Q: The target is a bacterial cysteine hydrolase, with this sequence: MNENTALVIIDMQNAMFQELNPVYNGERLLNIINRLIEKARESGALIIFVQHEAGVGKPLERGSVGWKLNSSLHRQEEDLIIEKKTPDSFYKTKLNEVLQQRNIQKLILAGIQTEACVDTTCRGAFSHGYDVMLVKDGHSTWDSTGLTASQIIAHHNNVLRWFADVKDAEEIV

The starting design is a 75-residue minibinder: MVEELKELVRKAYNRLLQLQFDDDEEDAEDIAYMTRLYYQMYEALKKGDYEKFFKLLDEYEKAYNEYEEKVAKRQ

Modelled complex:
């Protein structure tokens, strides 16, 4: 990582970590992401948290407990927050403007959900011309549509290689 | 038995997470209502109030089925 790299952390919000239904391997995911944050700070990389906002009464309603970024994240005041209303972190957001203003060429992606916001943002980043790295063990989801969370994660780590380098967090310097 | 009730809560929540991407204003009140029922079910389960839990679960499932019928008619 360097000053032309951005670590983009997608939707690590409290609604994803409810006590009875946390995201698959949520504690492990938080630990991996916090190590990536530490590496990014040491290398001068830009740190961006993408925060999803949903409508009134929904779990991710703006201002709700569920909408807030998880307090276990090693966030600092200088870190950027990009708000979004769709799975695509680029669509109708300031993300691309911020990346261009900071001369970012490489994106490192982690977060939630593997098959929704992570998938969409990964493909969007590729289409916007960025060099994309997906953290292989840095995204997660829930069981859905007859598939386990681990099956969904493994499938996406394979198919998203069309758009990104897929590497374990340990391999990222 | 409690693990089976937790699974019902998990399924209810997973539905609501998927509905976060429903941006149709016509559905907003339905989804908000189901979300409130979910949090009440969660609280009832934590307190061990199983009578209240199953009552809220019935209301939630009714609301969810009505929501799905509305969406199906639009398609």
């Amino acid at each position: 990582m360097n000053e032309n790299t951005a670590l983009v952390i997608i939707d690590m919000q409290n609604a994803m970590f409810q006590e009875l239904n946390p995201v698959y391997n949520g504690e492990r995911l938080l630990n991996i992401i916090n190590r990536l944050i530490e590496k990014a700070r040491e290398s001068g990389a830009l740190i961006i948290f993408v925060q999803h906002e949903a409508g009134v009464g929904k779990p991710l309603e703006r201002g709700s407990v569920g909408w807030k970024l998880n307090s276990s994240l090693h966030r600092q005041e200088e870190d950027l927050i990009i708000e979004k209303k769709t799975p695509d972190s680029f669509y109708k957001t300031k993300l691309n403007e911020v990346l261009q203003q900071r001369n970012i060429q490489k994106l490192i992606l982690a977060g939630i959900q593997t098959e929704a916001c992570v998938d969409t943002t990964c493909r969007g980043a590729f289409s916007h011309g960025y060099d994309v790295m997906l953290v292989k063990d840095g995204h997660s989801t829930w069981d859905s549509t007859g598939l386990t969370a681990s099956q969904i994660i493994a499938h996406h780590n394979n198919v998203l290689r069309w758009f990104a380098d897929v590497k374990d967090a340990e391999e990222i310097v | 038995m409690v693990e089976e009730l937790k699974e019902l809560v998990r399924k209810a929540y997973n539905r609501l997470l998927q509905l976060q991407f429903d941006d149709d204003e016509e559905d907003a009140e339905d989804i908000a209502y189901m979300t409130r029922l979910y949090y009440q079910m969660y609280e009832a389960l934590k307190k061990g109030d199983y009578e209240k839990f199953f009552k809220l679960l019935d209301e939630y499932e009714k609301a969810y089925n009505e929501y799905e019928e509305k969406v199906a008619k639009r398609q």

All structures and outcomes here are model predictions, so experiments might show something different.

The first trial is N14Q, in the binder's first helix. What happens?

A: Predicted stability is about the same, so the starting design remains the incumbent. Glutamine extends the amide side chain by one carbon, but neither version has a reliable placement on the target, leaving no contacts to compare.

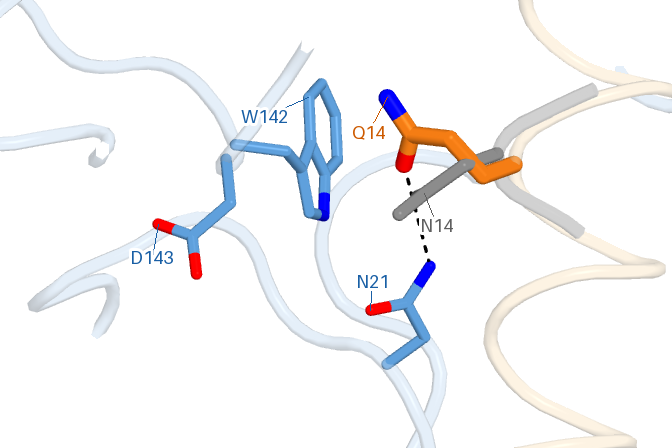
N14Q near target N21, W142 and D143, with the old side chain gray, the new one orange and target residues blue. The close-ups each come from a single predicted structure, whose polar contacts are dashed; the discussion ignores those that don't recur across predictions.

Q: What about F21V, in the loop after that helix?

A: It is predicted to destabilize the complex and is dropped. Valine offers less nonpolar surface than phenylalanine, which may matter, though both poses are too uncertain to tell.

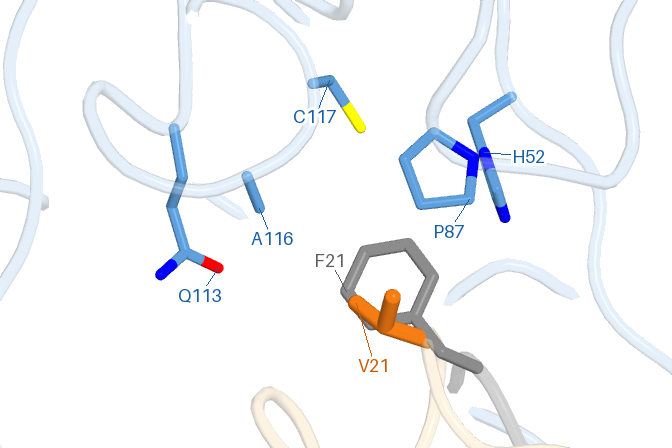
F21V with target H52, P87, Q113, A116 and C117.

Q: And A28V, in the second helix?

A: The modelled complex is about as stable as before, and the incumbent stays. With the bulkier side chain, the binder still lacks a well-defined position.

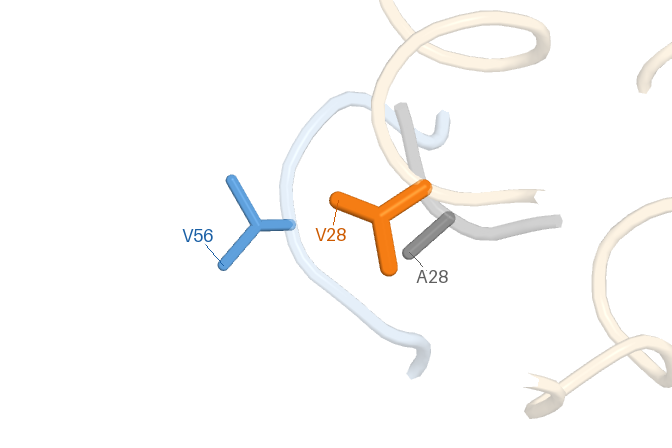
A28V beside target V56.

Q: How does the loop replacement D27V fare?

A: It is predicted to stabilize the complex and becomes the incumbent. The binder now takes a defined pose, yet its V27 makes no consistent target contact. Removing a charge from a very acidic stretch might ease repulsion within the binder, but the contacts don't explain the gain.

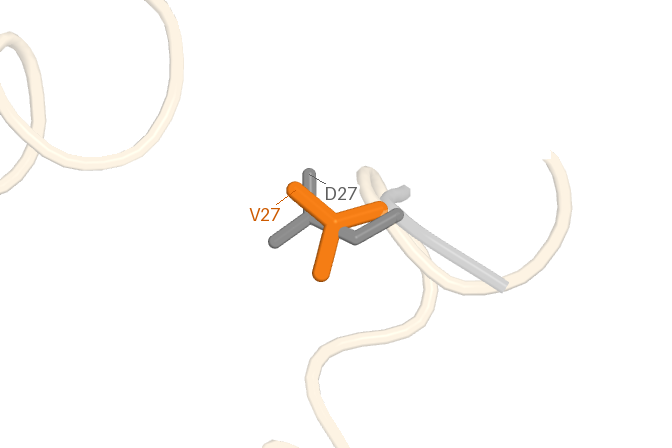
D27V, with no target residue close enough to draw.

Q: With V27 carried forward, what does A32R do in the second helix?

A: The prediction is a destabilized complex, so alanine stays. Binder A32 rests against target G57, whereas arginine leaves the pose uncertain. A close approach to the target backbone probably has little room for a long, charged side chain.

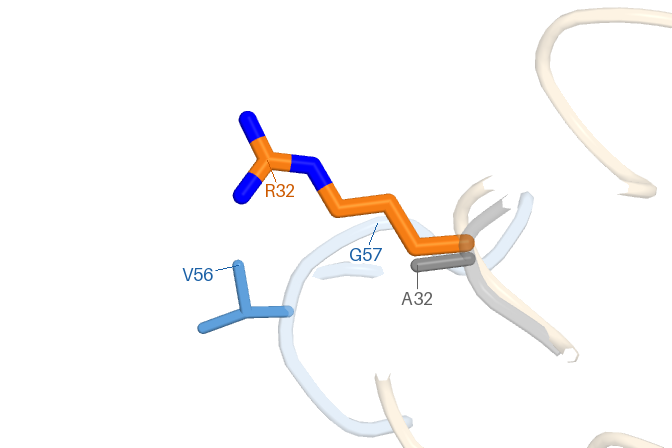
A32R with target V56 and G57.

Q: What comes of F21I in the loop?

A: This replacement is expected to destabilize the complex and is discarded. Binder F21 nestles against target H52, P87 and C117, and with isoleucine no dependable pose emerges. Since valine also does worse, the site seems to prefer a flat aromatic ring to a branched aliphatic group.

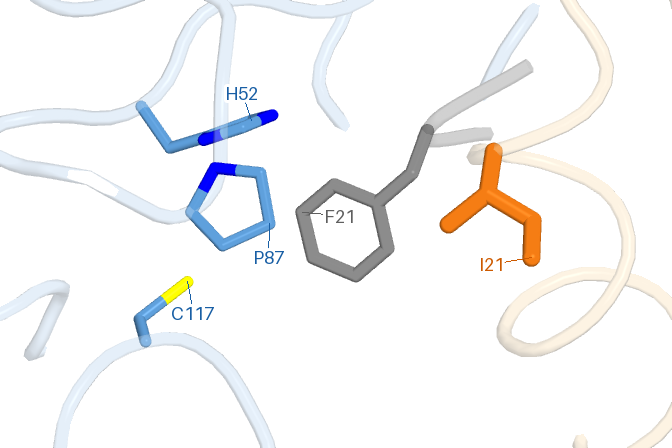
F21I among target H52, P87 and C117.

Q: And Y42L, in the second helix?

A: Computed stability hardly changes, and the incumbent keeps tyrosine. Both side chains lie against target L20, suggesting that either nonpolar surface can serve this leucine.

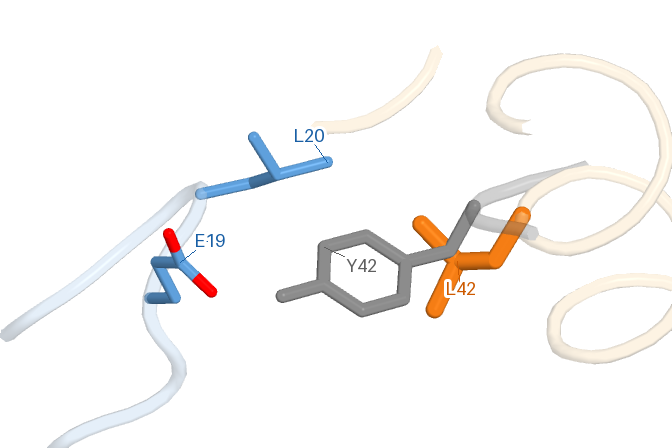
Y42L with target E19 and L20.

Q: What does R10K do in the first helix?

A: It is predicted to be roughly neutral, so arginine remains. Both long, positive residues contact target N21 and hydrogen-bond to it through their backbone. Binder V9 gains contact with target L20, with no clear net benefit.

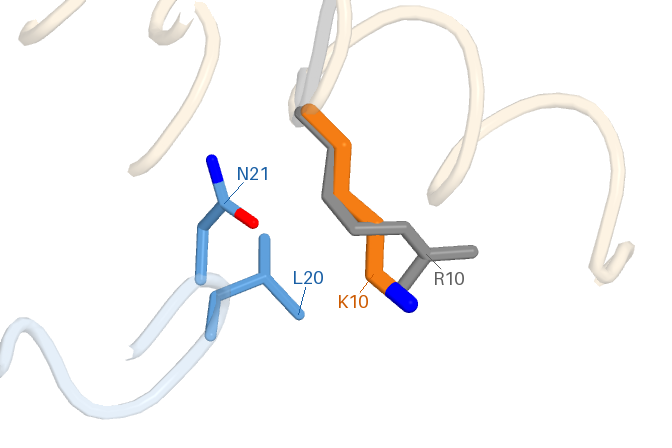
R10K beside target L20 and N21.

Q: How about L16G, in the same helix?

A: Glycine is predicted to destabilize the complex and is not kept. Binder L16 only grazes target P59, yet the pose becomes unreliable without it. Glycine's flexibility may weaken the helix, probably a greater cost than losing that light contact.

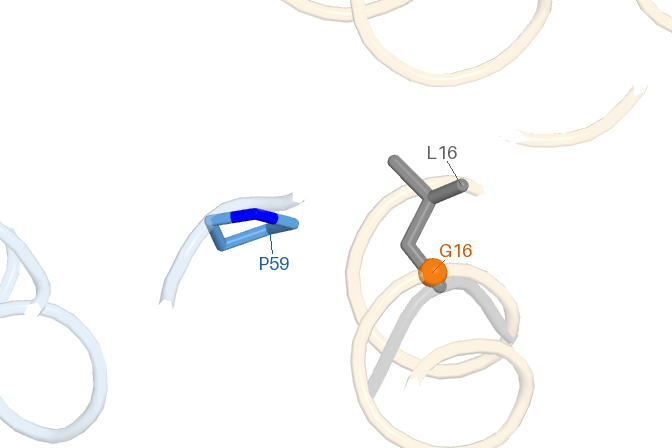
L16G near target P59.

Q: What happens with Q20R, at the end of the first helix?

A: Arginine is predicted to stabilize the complex, so it joins V27 in the incumbent. The glutamine lies against target K58, P59 and L60, with hydrogen bonds from its backbone to K58 and to the backbone of L60. Arginine instead contacts target H52 and hydrogen-bonds to target Q113, plausibly thanks to its longer reach.

Elsewhere, binder V9, L17 and F21 gain contacts with target L20, M16 and T86, respectively. Binder R10 and N14 lose hydrogen bonds to target N21, and N14 loses contact with target W142, so the benefit may reflect a broader rearrangement.

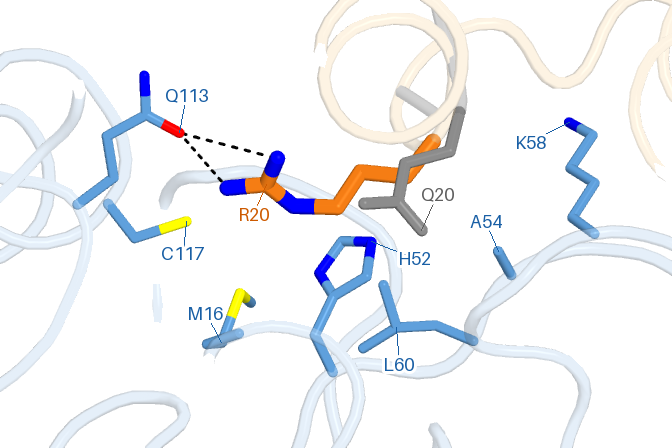
Q20R with target M16, H52, K58, L60 and Q113.

Q: And A32Y, in the second helix?

A: Strong destabilization is predicted, and alanine is retained. Tyrosine still touches target G57, and binder R10 gains contact with target L20. However, binder T35 loses target K58 and P59, and binder F21 loses target T86. Together with the arginine trial here, this suggests that bulk wedges the helix away from the target loop.

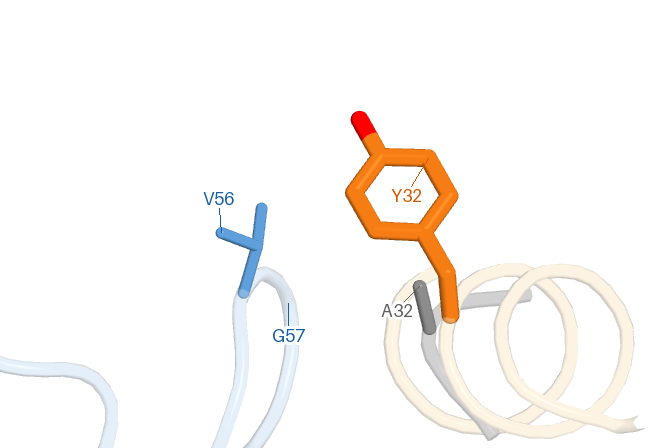
A32Y beside target V56 and G57.

Q: What about Y38W, further along that helix?

A: It is predicted to stabilize the complex greatly and enters the incumbent. Tyrosine hydrogen-bonds to target Q18, while tryptophan lays its broader ring against it. Binder R10 and N14 gain hydrogen bonds to target N21, and R10 also meets target L20, although binder Y13 loses its bond to the backbone of target A15. The larger ring may help seat both helices on this target loop.

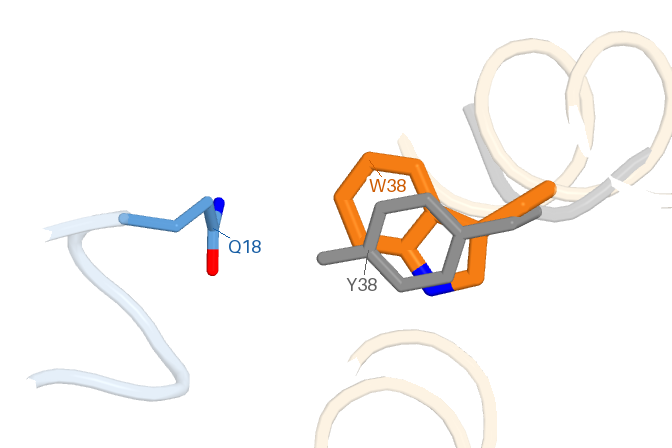
Y38W with target Q18.

Q: What does M1G do at the binder's N terminus?

A: It sharply destabilizes the modelled complex, so methionine stays. Neither residue has a lasting target contact. Binder Y42 loses its packing against target E19, but the contacts don't account for so large an effect.

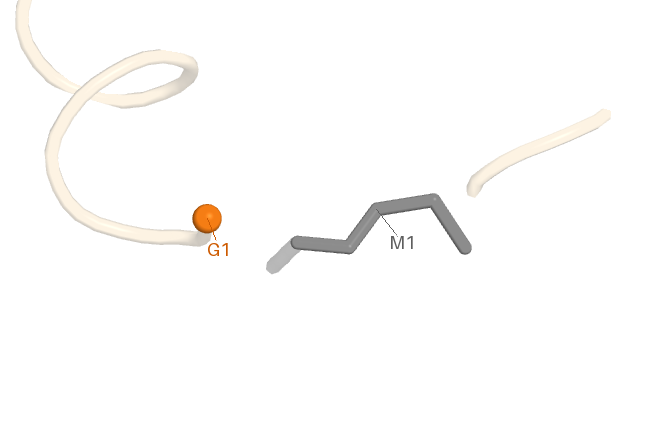
M1G, with no target residue near enough to show.

Q: How does V9A fare in the first helix?

A: The complex is predicted to be strongly destabilized, and valine is kept. Valine sits against target L20, which alanine only brushes. Binder L16, L17 and L19 gain contacts along target K58 to L60, but binder R20 and F21 both lose target H52, and F21 also loses target A116. Shortening this side chain may let the whole helix shift.

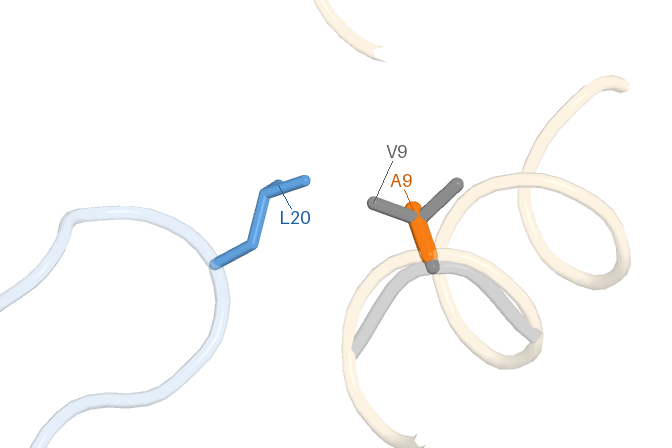
V9A beside target L20.

Q: And K47A, in the second helix?

A: Predicted stability is essentially unchanged, and the incumbent stands. Neither lysine nor alanine consistently engages the target, which fits a position outside the interface.

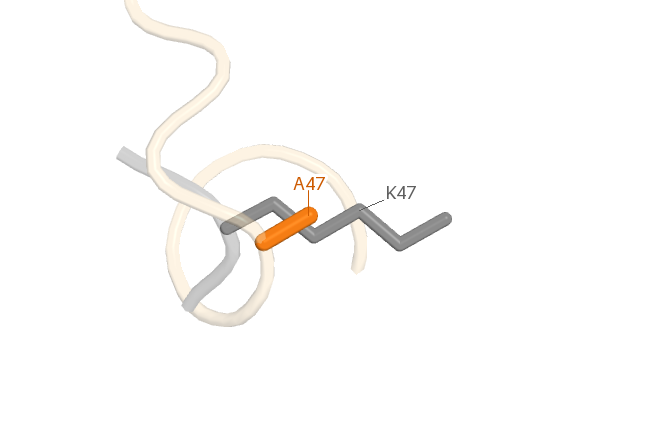
K47A, with no target residue within drawing range.

Q: What is the outcome of R20S, in the first helix?

A: Serine is expected to destabilize the complex severely and is dropped. Binder R20 contacts target H52 and L60 and hydrogen-bonds to target Q113, while the serine version cannot be placed with confidence. Serine can form hydrogen bonds too, but is probably too short to span these partners.

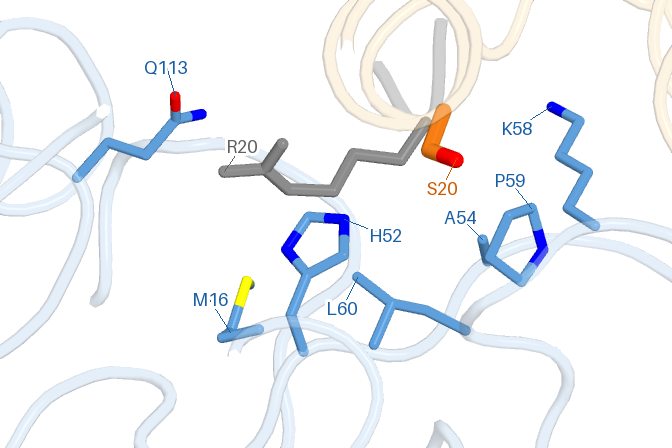
R20S with target H52, K58, P59, L60 and Q113.

Q: What about R10E, in the same helix?

A: A large destabilization is predicted, so arginine stays. Glutamate still contacts target L20 and N21 but lacks arginine's hydrogen bond to N21. Binder N14 also loses its hold on N21, and binder Y42 its packing against target E19. Since lysine is tolerated in an earlier incumbent, positive charge or hydrogen-bond donation seems to matter, and glutamate may also be repelled by target E19.

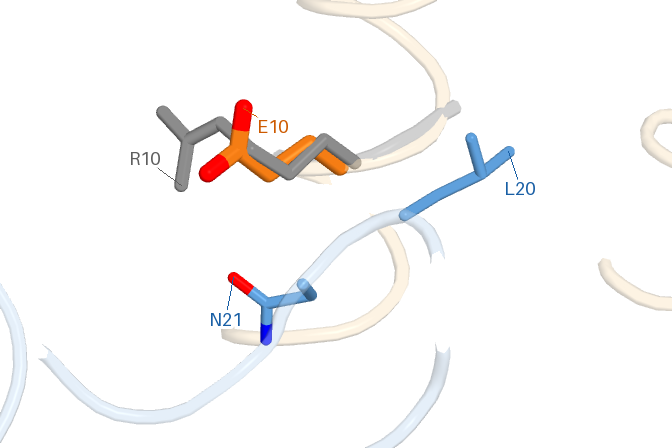
R10E with target L20 and N21.

Q: Which design is best overall?

A: The one carrying D27V/Q20R/Y38W, which has a confidently modelled interface and is predicted to form a far more stable complex than the starting design. Its sequence is: MVEELKELVRKAYNRLLQLRFDDDEEVAEDIAYMTRLWYQMYEALKKGDYEKFFKLLDEYEKAYNEYEEKVAKRQ

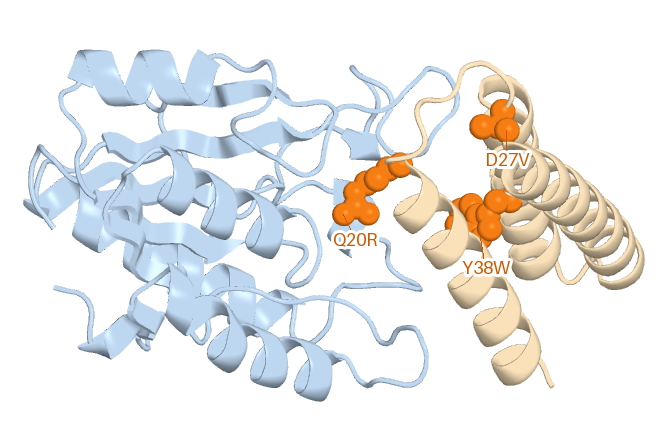
The whole final complex, with the target pale blue, the binder pale orange and the side chains changed by D27V/Q20R/Y38W as orange spheres.

Q: What does this target want from a binder?

A: The predictions favor covering three patches. Around target H52, Q113 and C117, they favor a long hydrogen-bond donor at binder position 20, where arginine leads those tried, and an aromatic ring at 21.

Along target Q18 to N21, they favor a nonpolar side chain larger than alanine at binder position 9, a positive residue at 10 and tryptophan at 38. Tyrosine or leucine serves at 42. Binder Y13 and N14 also line this patch, and binder L17 meets target M16 and W142, though their side-chain preferences remain unclear.

At target G57 to P59, they favor a small residue at binder position 32, which appears to let binder T35 lie close to that loop.

Away from the interface, the predictions prefer valine to aspartate at binder position 27 and disfavor glycine at 1 and 16. At the interface, they argue against shortening positions 9 or 20, reversing the charge at 10, putting valine or isoleucine at 21, and adding bulk at 32.